Target, CcgAII protein: MSDTVLDNNLRTQFNDISKRIMPMCGLIYELYQQRFSVEIDSVIDALPIAEREFALELARNEFDYLSLSERETQIQDFREDGLCSHGLDPDCCPCGCGM

Starting minibinder: NHPLLNKPEPLTKKEIEEIAKDEEVVKQVVEILKKQLKQTDSPAKKMYLEMAIEELERILGLGLKAFSMMYLVQTLAQILGFIRRFRAELAAQ

Computed backbone of the complex, before any changes:
């Protein structure tokens, strides 16, 4: 297996996804992280099983990827603090989240 | 630094409004962002810190009175939330 070629192709693909999503999220880092991670789930699901752990580790270590369960925990932690799913006071969220 | 900037709990809307009225405190937020930018290796976090710095410097350049309180509060809520959570993340390392 050519780890260098796989690494470069995945890194390029993940960077392209990040560049597409980031302008759509304003200054809400957690919204970006949530949306990016959903896209990464789709990419990883399409990979051969043997490549998935490498791709997951790359996404976590360099791209701030969170799994579905981690995103669900993050949103629950926000809720317990009285915050919207984006980690903001609902009255201050530019998305109009309200509770 | 203003005490609200180091508060571990989420800031309330009224606390964010207090920050939004005081240019010197907003300048302190910019300096915190610049410090955090030096502390992260994450490309995504770096980009968000750079965007936040750029926006607050634009706001300071035009003056706080040029902007609605709603816009200032929404912008600062996003930035202060990130600062608080990133500070906690760094402390856990």

None of these binders has been made or tested, so all structures and binding outcomes are predictions.

## Variant 1: Tyr48Phe

Tyr48Phe, in helix 3 of the binder, is predicted to bind better than the starting design. Tyr48 lies against target Met22, Leu27, Ile28, Tyr29 and Tyr32, while phenylalanine keeps only Met22, Leu27 and Tyr29. Elsewhere, binder Met47 reaches target Lys19 and binder Gln78 reaches target Leu88, so the gain may come from a small adjustment across the interface. This variant becomes the template, the best design so far, on which further changes are made.

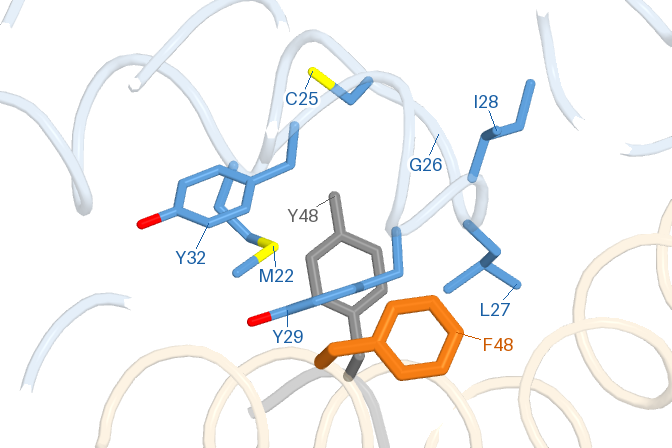
Tyr48Phe, with the old side chain in gray, the new one in orange and target residues, including Met22, Leu27 and Tyr29, in blue. These views use one predicted model apiece and draw its polar contacts as dashes; some don't hold up in repeat predictions, and the text doesn't count them.

## Variant 2: Phe48Thr

Phe48Thr ranks about level with the template. The short, polar threonine only grazes target Met22, Leu27 and Tyr29, where the ring sat closely. Binder Met47 also loses target Lys19, and binder Glu55 loses target Leu27. The contacts do not explain why these losses are tolerated. The template keeps Phe48.

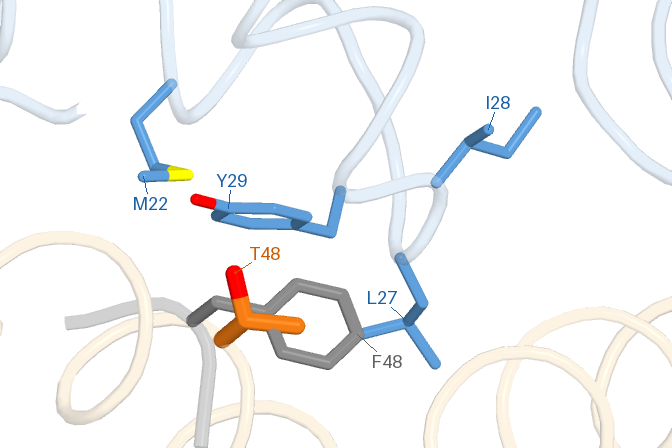
Phe48Thr beside target Met22, Leu27, Ile28 and Tyr29.

## Variant 3: Ala44Gln

Ala44Gln, near the start of helix 3, is computed to be neutral. Glutamine retains alanine's contacts with target Tyr29, Tyr32 and Phe63 and extends to Met22. Binder Phe48 gains target Ile28, but the contacts with target Lys19 and Leu88 disappear. Gains and losses may cancel, and Ala44 stays.

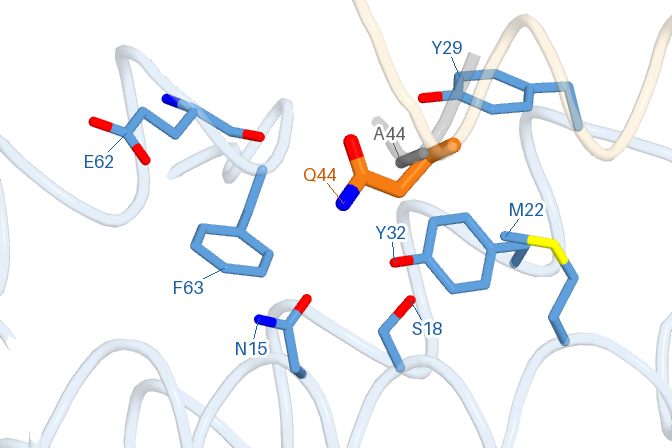
Ala44Gln among target Met22, Tyr29, Tyr32 and Phe63.

## Variant 4: Gly81Ala

With Gly81Ala in helix 4, the design ranks higher. Glycine has no consistent contact with the target, and the added methyl group only brushes target Gly87 and Leu88. Binder Pro43 gains target Phe63, while binder Gln78 loses target Leu88. Alanine favors a helical backbone much more than glycine does, so a steadier helix 4 is a plausible reason for the gain. Ala81 enters the template.

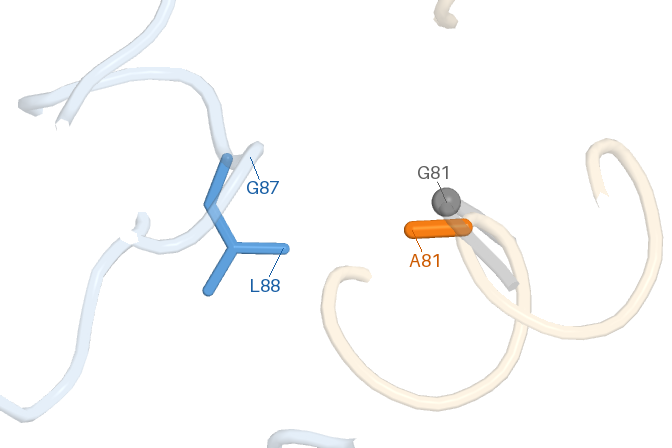
Gly81Ala next to target Gly87 and Leu88.

## Variant 5: Met69Leu

Met69Leu leaves predicted binding essentially unchanged. Neither side chain makes a lasting contact with the target from this helix 4 position, which fits the lack of effect from exchanging one hydrophobic residue for another. Met69 is retained.

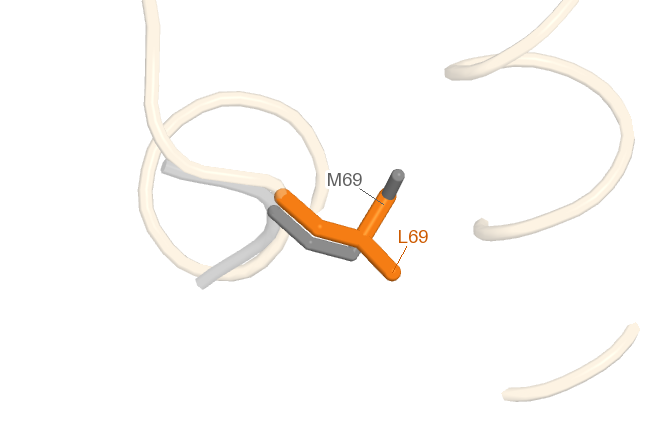
Met69Leu, with no target residue near enough to be shown.

## Variant 6: Phe48Tyr

Phe48Tyr, which restores the starting residue, is computed to be favorable. The ring still rests against target Met22, Leu27 and Tyr29, and tyrosine adds a hydrogen bond to the Leu27 backbone. Binder Pro43 loses target Phe63.

That hydrogen bond is absent from the starting design, where tyrosine fares worse than phenylalanine. With Ala81 present, the binder may sit in a way that gives the hydroxyl a partner, offsetting the cost of burying a polar group. The template now carries Tyr48 and Ala81.

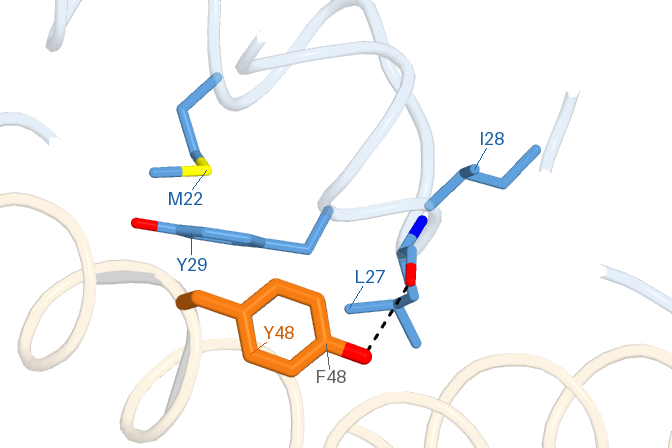
Phe48Tyr with target Met22, Leu27, Ile28 and Tyr29.

## Variant 7: Gln78Asn

Gln78Asn, in helix 4, is predicted to bind worse. Glutamine hydrogen-bonds to the backbone of target Leu27 and Ile28 and lies against both residues and Pro94. Asparagine, one methylene shorter, bonds to the Gly26 backbone instead and keeps only Leu27 of those neighbors. The shortened amide may fit this target loop poorly, despite new contacts from binder Met51 to target Pro23 and binder Ala77 to target Cys92. Gln78 stays.

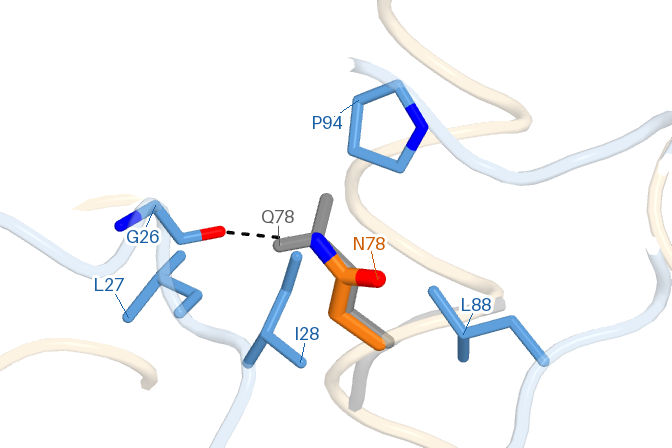
Gln78Asn near target Gly26, Leu27, Ile28 and Pro94.

## Variant 8: Gln78Ile

The Gln78Ile variant ranks lower than the template. Isoleucine keeps contact with target Leu27, Ile28 and Pro94 and adds Leu88, but its side chain cannot form hydrogen bonds. Binder Ile79 loses target Leu27, while binder Ala77 gains target Cys92. A branched hydrocarbon may cover the loop's polar backbone without satisfying it. The change is dropped.

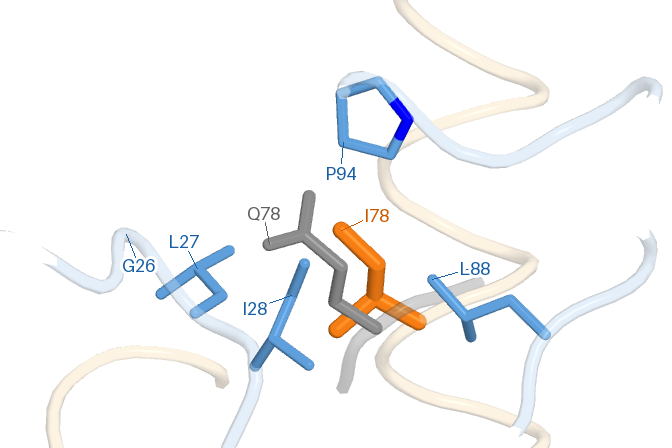
Gln78Ile among target Leu27, Ile28, Leu88 and Pro94.

## Variant 9: Ala44Phe

Ala44Phe is computed to be strongly unfavorable. The ring keeps alanine's contacts with target Tyr32 and Phe63 and adds Ser18 and Glu62. However, binder Ser42 loses its hydrogen bond to the target Glu62 backbone, and binder Met47 loses target Lys19. Since flexible glutamine is tolerated here, the likely problem is rigid bulk that displaces the start of helix 3. The template keeps Ala44.

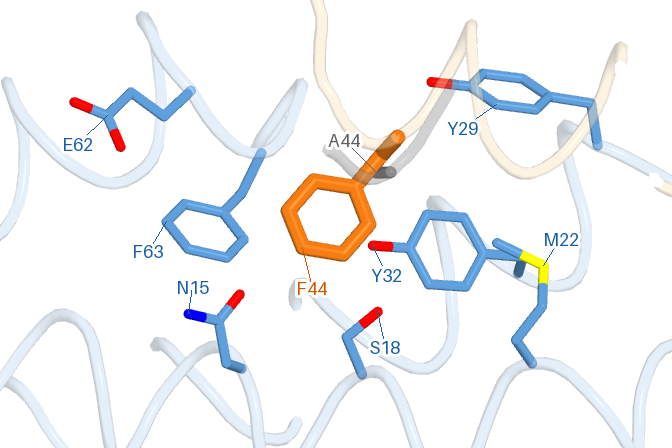
Ala44Phe with target Ser18, Tyr32, Glu62 and Phe63.

## Variant 10: Lys45Asp

With Lys45Asp in helix 3, the design is predicted to bind far worse. Lysine forms a salt bridge with target Asp64, whereas aspartate puts a negative charge beside it. Binder Ser42 and Pro43 lose target Glu62, and binder Ala44 loses target Phe63, suggesting that repulsion loosens this whole stretch. A hydrogen bond from Asp45 to target Tyr29 and a new salt bridge from binder Arg85 to Asp64 do not compensate. Lys45 stays.

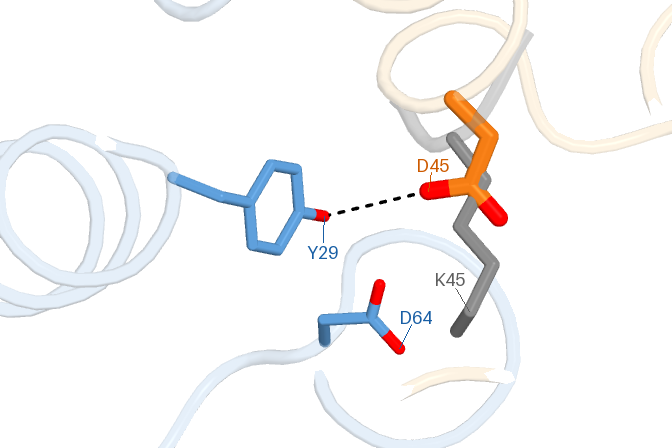
Lys45Asp beside target Tyr29 and Asp64.

## Variant 11: Phe82Trp

Phe82Trp, in helix 4, ranks lower and is not kept. Both rings lean on target Tyr29, so the contacts offer no clear explanation. The larger indole finds no new partner and may simply be harder to accommodate.

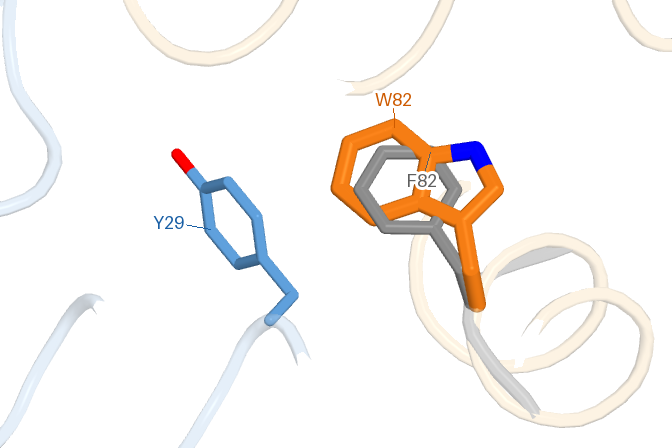
Phe82Trp next to target Tyr29.

## Variant 12: Lys45Leu

The change Lys45Leu is computed to be unfavorable. Leucine trades the salt bridge with target Asp64 for a nonpolar contact with Tyr29. Binder Arg85 also leaves target Phe78 and Gly87 and hydrogen-bonds to target Gln33. Removing the positive charge costs less than reversing it, which suggests that pairing with Asp64 is what matters at this position. Lys45 remains in the template.

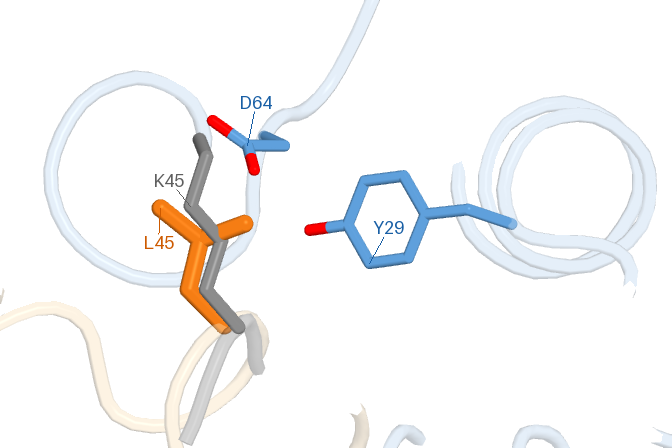
Lys45Leu with target Tyr29 and Asp64.

## Variant 13: Glu55His

Glu55His, in helix 3, makes no appreciable difference to predicted binding. Both side chains touch target Leu27, and the glutamate has no salt bridge with the target to lose. The contact appears not to depend on a negative charge. Glu55 is retained.

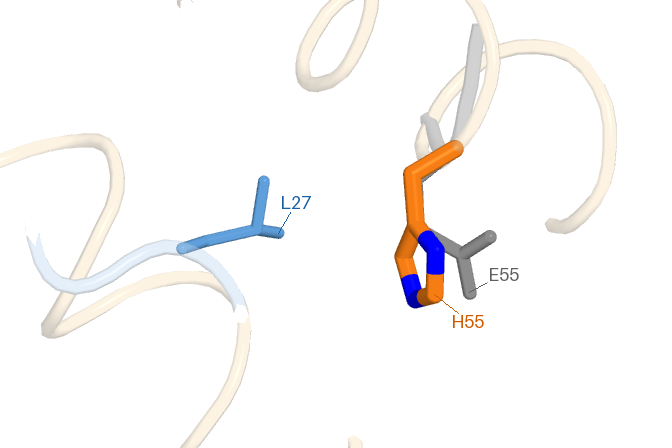
Glu55His beside target Leu27.

## Variant 14: Ala77Phe

Ala77Phe, in helix 4, is predicted to bind worse. Alanine just skims target Leu88 and Cys92, while phenylalanine presses against both and against Asp89. Binder Pro43 and Met51 also gain target Phe63 and Pro23, respectively. These added contacts do not account for the decline, though the ring may crowd the loop or shield Asp89 from water. Ala77 stays.

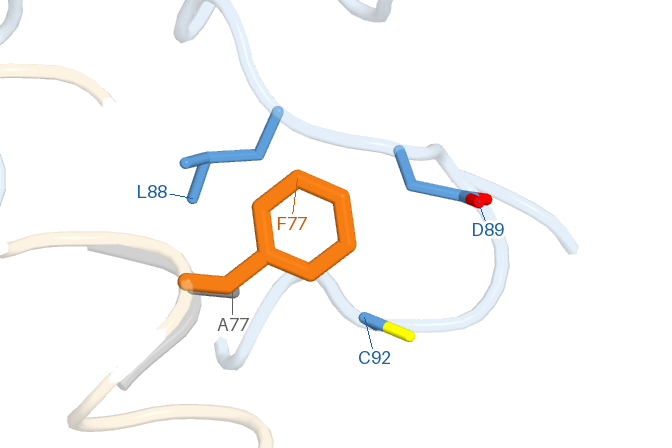
Ala77Phe near target Leu88, Asp89 and Cys92.

## Variant 15: Met51Ala

Met51Ala, in helix 3, ranks about the same as the template. Methionine lies against target Met22 and Leu27, whereas alanine scarcely reaches Leu27. This hydrophobic contact apparently contributes little, perhaps because binder Tyr48 covers the same residues. The template keeps Met51.

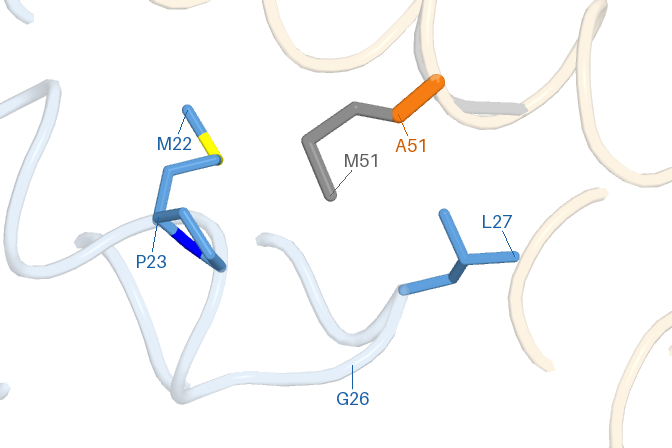
Met51Ala with target Met22, Pro23, Gly26 and Leu27.

## Variant 16: Gln78Ser

Gln78Ser is computed to be roughly neutral. Serine still touches target Leu27 and Ile28 but loses the backbone hydrogen bonds and the Pro94 contact, while binder Met51 gains target Pro23. Losing those bonds therefore cannot alone explain the asparagine and isoleucine results. Serine may be small enough to avoid an awkward fit against the loop. Gln78 is retained.

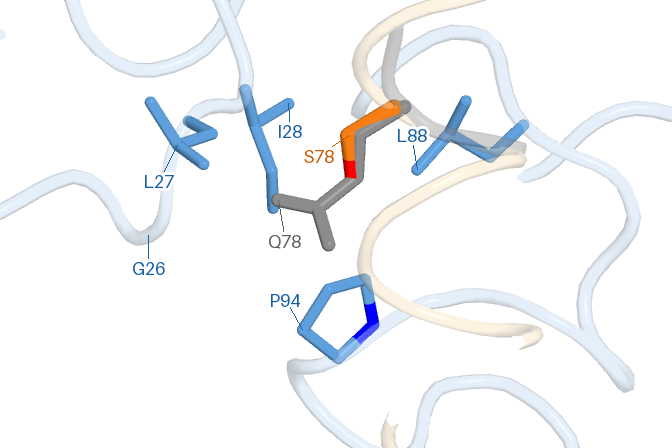
Gln78Ser near target Leu27, Ile28 and Pro94.

## Final design

The best design is variant 6: NHPLLNKPEPLTKKEIEEIAKDEEVVKQVVEILKKQLKQTDSPAKKMYLEMAIEELERILGLGLKAFSMMYLVQTLAQILAFIRRFRAELAAQ

It is predicted to bind far better than the starting design, and its interface is modelled with confidence. Because position 48 returns to tyrosine, Gly81Ala is the only net change.

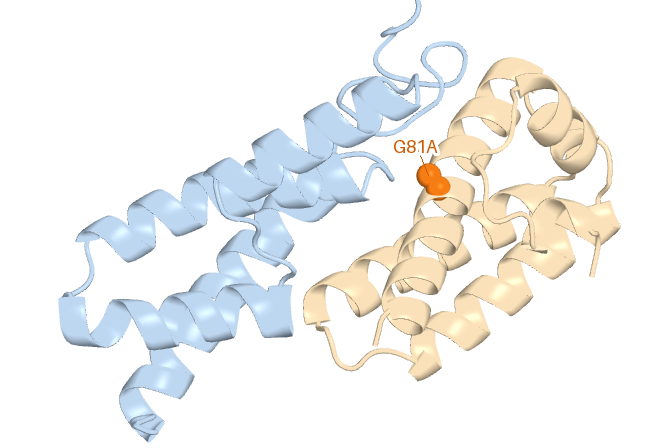
The final complex, with the target in pale blue, the binder in pale orange and the Gly81Ala side chain as orange spheres.

## What the target wants from a binder

The predictions favor a binder whose helices 3 and 4 cover target Met22 and the stretch from Leu27 to Tyr29. On helix 3, the clearest preference is for a positive side chain at position 45, opposite target Asp64. Position 44 suits alanine and tolerates glutamine. Tyrosine is preferred at 48 when it can hydrogen-bond to the target Leu27 backbone.

On helix 4, the predictions favor alanine over glycine at 81, a small residue at 77, glutamine or serine at 78, and phenylalanine over tryptophan at 82. Binder Arg85 forms a modelled salt bridge with target Glu30, although no variant changes it. Binder positions 51, 55 and 69 are indifferent to the replacements tried.

The changes to avoid are an acidic or nonpolar residue at 45, a bulky ring at 44 or 77, and asparagine or isoleucine at 78. Across these variants, matched charge and a good fit do more for predicted binding than larger side chains that touch more of the target.